Biochemist: How can a binder cover exposed hydrophobic patches while accommodating the charges around them? Our target is a RelE/ParE family toxin from a type II toxin-antitoxin system.

Target sequence: MNNYEVEATEAFMNKLLIIIDRIKEDRPTVAKKLRKEILQIVKSLRKMPFRYRQSIYFEDENTRDLIFKGFTIIYEIQNEKVVVFSIVKHQSIP

Starting minibinder, 89 residues: DEDMSPEERAAYELAQELARRMTAEEFARLLDELLRSGKMSRIGLVGFARGYFAVGGPVFNFNDEDVDVDAVWEEFLRANEEEERRRRQ

Modelled complex:
């Protein structure tokens, strides 16, 4: 069982920052907990990153969606490396 | 993968050009708008994301099982503040 290298892009980290700052205005403890949970889930992609479904946003077999607490974390798998490049709010209405 | 459609290639080249002119925060907002608006196809979005990766920029590693994710977050904040100062000079 291979461990993958996991990187997050600056774009992902900035989108996460925008999300967290919005929550922090009203609920700072919730914001800190969510940030840590999301980053821990990103870290978990070191193992078995193909376990999540192919992305609905990107027409590519190696791009995957990880759904967590109404967010979709989008990442690409190449050559035993995972690049986490976006996070979007999961939309309940099409 | 190596056989980019014309649509994917156009988006790839556009993202490379924009990444040279934008901060990472500006680019993240643009990517969010493209995902929400539907103005770019799912194939175009692949090219766009890969074009951004090709230009580069700092990446944040979670390669160690014991890595402290809060420390990685603080590394990002420091790098982000330094980049914004340099781009505004």

Structural biologist: The binder sets helices against those patches and pairs backbones with a target strand. Every structure and change in binding here is predicted, not measured.

Biochemist: How would the first round's edit, R50E, change engagement with the target?

Structural biologist: Predicted engagement is about unchanged. Binder Arg50, in helix 3, forms salt bridges with target Asp60 and Glu76, while glutamate finds no lasting partner. Those bridges seem dispensable, but the starting design stays.

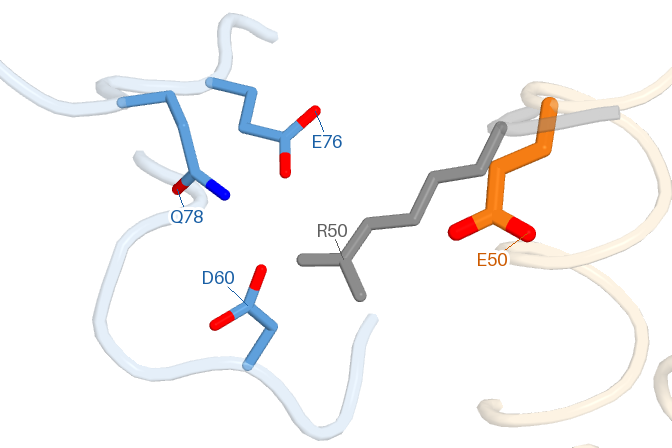
R50E near target Asp60, Glu76 and Gln78, with the old side chain gray, the new one orange and target residues blue. In every panel, a dashed line is a polar contact in that particular model; the description keeps to bonds found in a majority of the models.

Biochemist: P58L would impair recognition. True?

Structural biologist: Not true; predicted recognition holds steady. In this binder loop, leucine rests against target Glu10 as proline does and adds a backbone hydrogen bond, plausibly through the NH that proline lacks. The edit isn't kept.

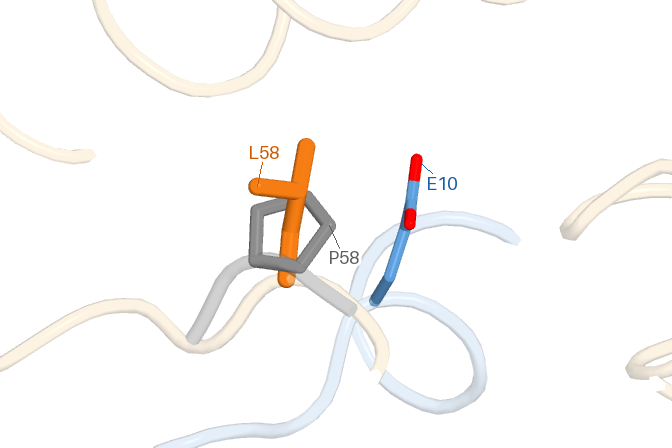
P58L beside target Glu10.

Biochemist: Is F76W enhancing, neutral or detrimental for affinity?

Structural biologist: Strongly detrimental, as modelled. From helix 4, either ring touches target Met13, Asn14 and Leu17. The larger indole may disturb the fit, since binder Phe53 loses target Phe85. The binder keeps Phe76.

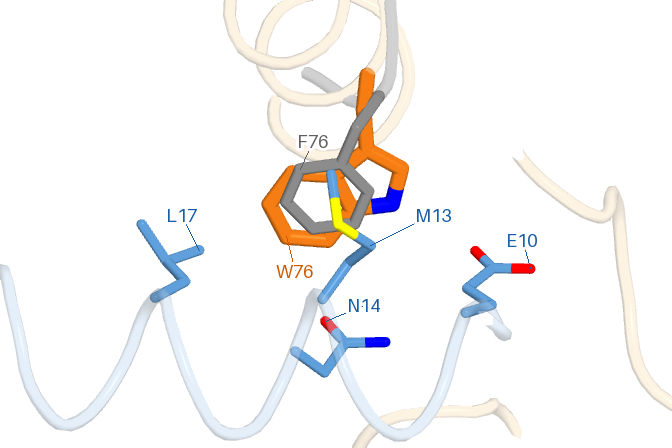
F76W beside target Met13, Asn14 and Leu17.

Biochemist: Is binding better after F62H with N80F?

Structural biologist: No, it's predicted to be far worse, with no reliable placement of the binder. Its loop residue Phe62 nestles among target Val6, Leu39, Val42 and Lys43, a patch that polar histidine probably suits poorly. Binder Asn80, in helix 4, only grazes target Asn14 and Leu17, but neither edit can be blamed alone. Both are dropped.

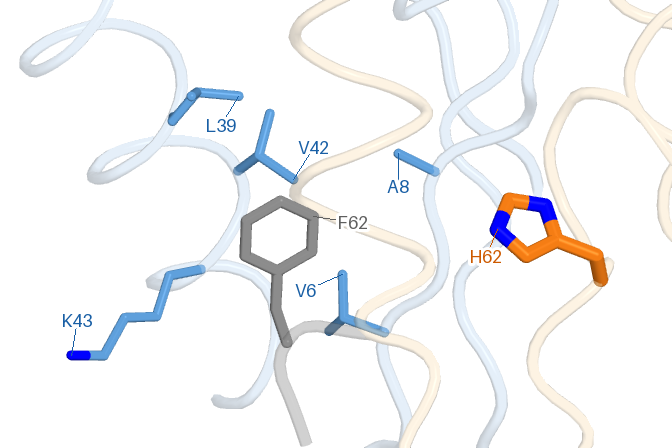
F62H laid onto the earlier design's pose, near target Val6, Leu39, Val42 and Lys43.

Biochemist: If the best design so far acquires I43Y, which way would binding move?

Structural biologist: Sharply upward, in the prediction, so the edit carries forward. Both side chains lie against target Glu59 from helix 3. Elsewhere, binder Tyr52 gains a hydrogen bond to target Thr9. Tyrosine's broad ring and polar tip may suit the acidic target loop, though the contacts don't explain so large a gain.

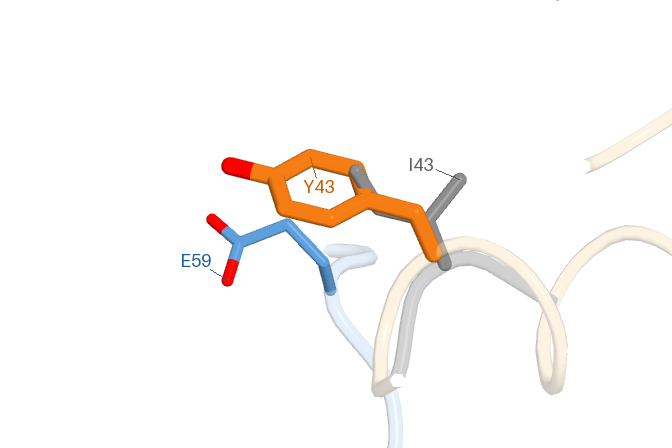
I43Y beside target Glu59.

Biochemist: How would P58L with V59T change that new design's engagement?

Structural biologist: Predicted engagement weakens greatly, so neither stays. Binder Leu58 again bonds to the backbone of target Glu10. In the binder's strand, Thr59 keeps valine's contact with target Glu7 and adds a hydrogen bond, but binder Tyr52 loses its bond to target Thr9. New hydrogen bonds need not repay the cost of displacing water.

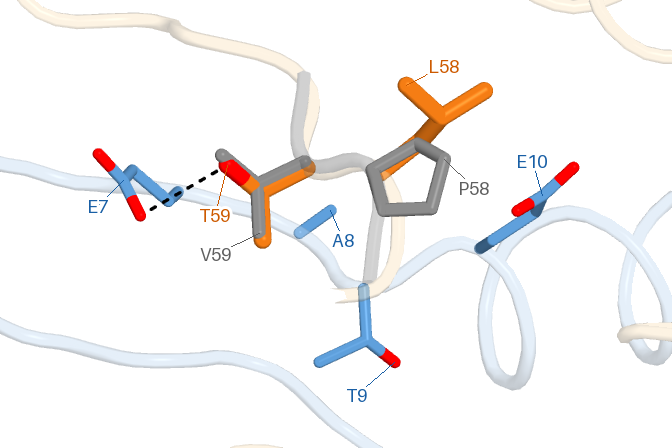
P58L and V59T along target Glu7, Ala8, Thr9 and Glu10.

Biochemist: L35R with V67A would impair recognition. True?

Structural biologist: True, predicted recognition suffers, and both are dropped. Binder Leu35, in helix 2, touches target Tyr57, Phe58 and Val88. Arginine instead bonds to that tyrosine's backbone and forms a salt bridge with target Glu59, and the binder shifts. Its loop residue Ala67 also loses valine's packing against target Lys43. This round can't separate the effects.

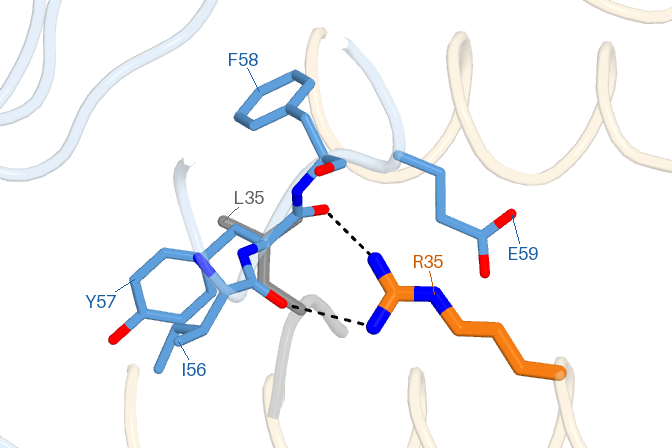
L35R near target Ile56 through Glu59, with the old binder laid onto the new pose.

Biochemist: How would you classify the effect of A24S with E25A on affinity?

Structural biologist: Detrimental, by prediction. In binder helix 2, Ser24 adds a hydrogen bond to alanine's contact with target Glu10. Binder Ala25 settles against target Asn14, which glutamate only brushes. Binder Tyr52 loses its bond to target Thr9, but the cause is unclear. Neither edit stays.

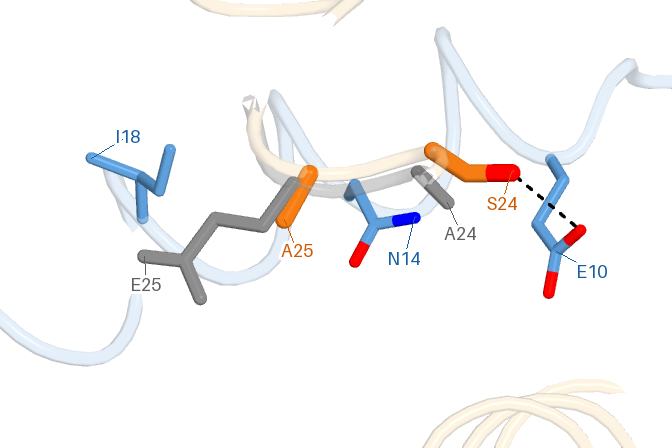
A24S and E25A near target Glu10, Asn14 and Ile18.

Biochemist: Is binding better after V67A alone?

Structural biologist: No, computed binding is far worse, so valine stays. The backbone hydrogen bond to target Lys43 survives, but packing against that lysine disappears. Valine probably covers the hydrocarbon stretch of its side chain, which alanine is too short to reach.

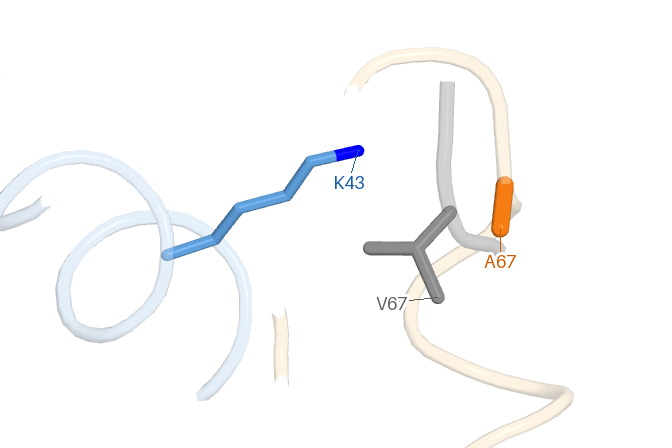
V67A beside target Lys43.

Biochemist: Suppose the best design so far acquires F27A and E65Y. Where does binding go?

Structural biologist: Steeply downward, in the prediction, with no trustworthy bound arrangement. Binder Phe27, in helix 2, hardly reaches target Ala11, so it may support the binder's own fold. Binder Glu65, in a loop, bonds to target Lys43 through its backbone. Either edit could be responsible, and both are dropped.

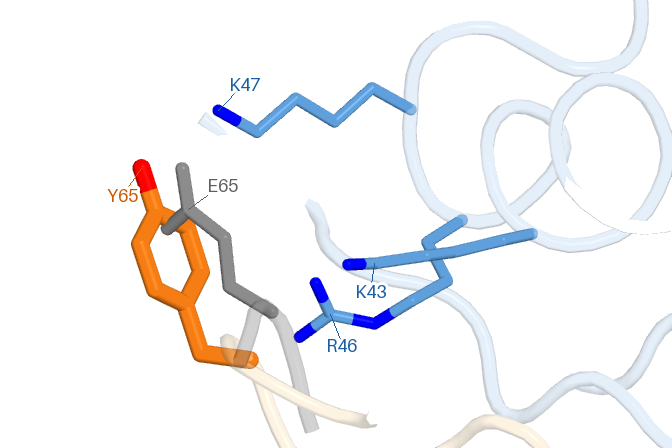
E65Y near target Lys43, Arg46 and Lys47.

Biochemist: How would P58L alone change engagement, now that the binder carries Tyr43?

Structural biologist: It greatly weakens predicted engagement, so proline stays. Leucine still adds its backbone bond to target Glu10, but binder Arg42 loses a backbone bond to target Glu59, and binder Val46 loses contact there too. An edit that is neutral in one background can be costly in another.

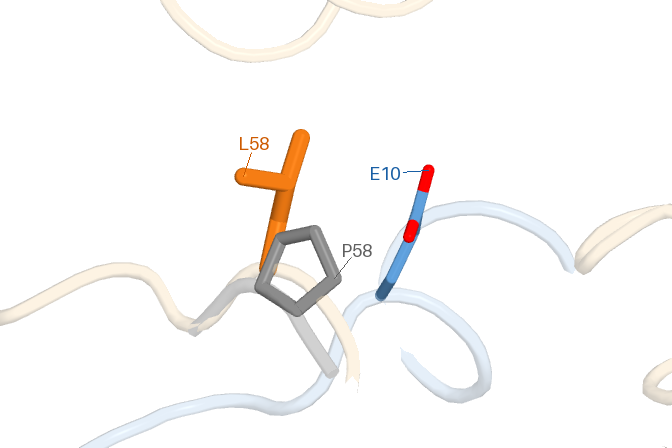
P58L beside target Glu10.

Biochemist: A49F would impair recognition. True?

Structural biologist: True, and severely, as modelled. Like alanine, phenylalanine meets target Phe85 from helix 3, but binder Arg42 loses its packing against target Phe58 and its backbone bond to target Glu59. The ring may wedge the surfaces apart. It isn't kept.

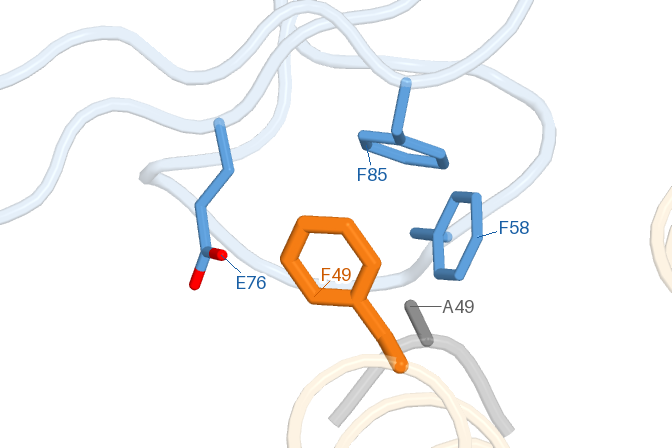
A49F among target Phe58, Glu76 and Phe85.

Biochemist: Is R42E with V69Y enhancing, neutral or detrimental?

Structural biologist: Strongly detrimental to predicted affinity, so both are dropped. Binder Arg42, in helix 3, grips the target loop from Ile56 to Glu59, forming a salt bridge with the latter. Glutamate retains only target Tyr57, plausibly through charge repulsion. In helix 4, binder Tyr69 keeps valine's contacts with target Leu39, Gln40 and Lys43 and adds Lys36, but its bulk could share the blame.

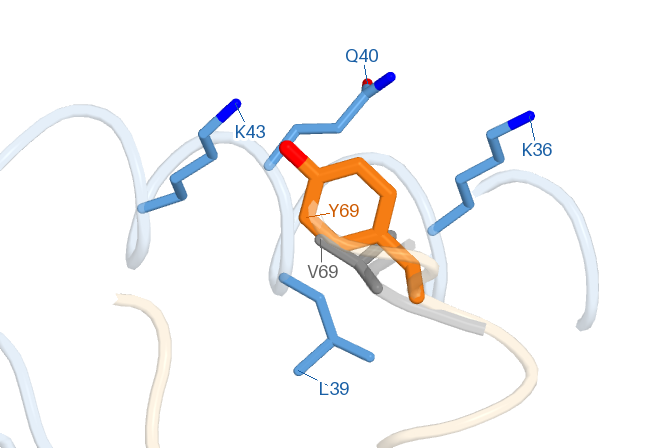
V69Y among target Lys36, Leu39, Gln40 and Lys43.

Biochemist: Is binding better after L35R alone?

Structural biologist: No, it's predicted to be worse, and leucine stays. Arginine trades hydrophobic contacts for bonds to the backbone of target Ile56 and Tyr57 and a salt bridge with Glu59. The binder shifts again, losing helix 2 contacts with target Glu10, Ala11 and Ile18. Leucine seems to help seat that helix.

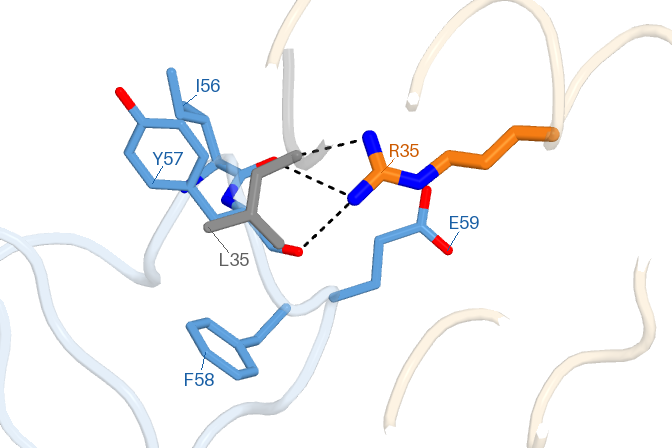
L35R near target Ile56 through Glu59, with the old binder laid onto the new pose.

Biochemist: If the best design so far acquires A49V, which way would binding move?

Structural biologist: Upward, by prediction, and the edit carries forward. Valine keeps alanine's contact with target Phe85 and also reaches target Phe58, whose backbone gains a hydrogen bond from binder Arg42. That suggests a space that alanine underfills and phenylalanine overfills.

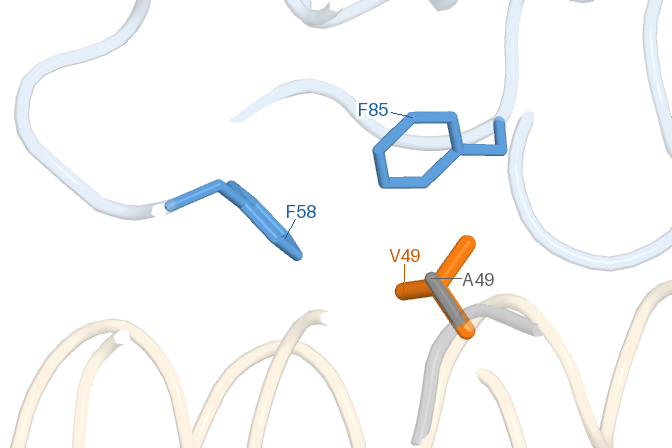
A49V beside target Phe58 and Phe85.

Biochemist: How would F53I with N80L change engagement?

Structural biologist: They strengthen predicted engagement, and both are kept. In helix 3, binder Phe53 touches target Glu76, Val83 and Phe85, while isoleucine touches only Val83. Binder Leu80, like asparagine, merely skims target Asn14 and Leu17. Isoleucine might fit better beside binder Val49, and leucine favors helices, but the contacts don't explain the gain, and neither edit earns sole credit.

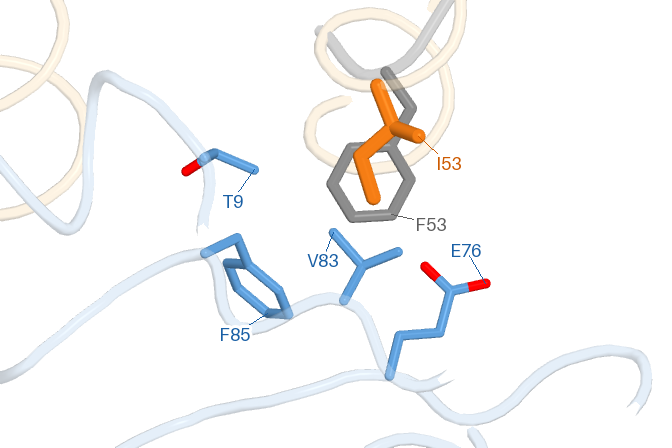
F53I near target Thr9, Glu76, Val83 and Phe85.

Biochemist: Which design is best overall?

Structural biologist: The one carrying I43Y, A49V, F53I and N80L. Its interface is confidently modelled, and it is predicted to bind far better than the start.

Final sequence: DEDMSPEERAAYELAQELARRMTAEEFARLLDELLRSGKMSRYGLVGFVRGYIAVGGPVFNFNDEDVDVDAVWEEFLRALEEEERRRRQ

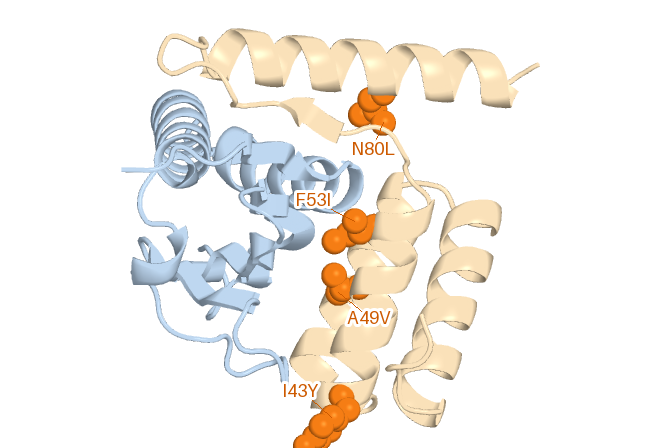
The final complex, with the target pale blue, the binder pale orange and side chains that differ from the start as orange spheres.

Biochemist: So what does this target want from a binder?

Structural biologist: The predictions favor closely fitted hydrophobic side chains around target Tyr57, Phe58 and Phe85, particularly binder Leu35 and the modestly sized Val49, with binder Arg42 and Tyr43 against target Glu59. Binder Ile53 and Leu80 are favored as a pair.

Elsewhere, the models pair the backbones of binder Phe60 and Phe62 with target Ala8 and Val6. Binder Phe62, Val67, Val69, Trp73 and Phe76 cover the target's helices with aromatic and branched side chains, though of these only positions 67 and 76 are tested singly.

The predictions disfavor oversized rings at binder positions 49 and 76, arginine at 35, alanine at 67 and, once Tyr43 is present, leucine at 58. Here they tend to reward a side chain that fits its space more than one that adds a hydrogen bond or salt bridge.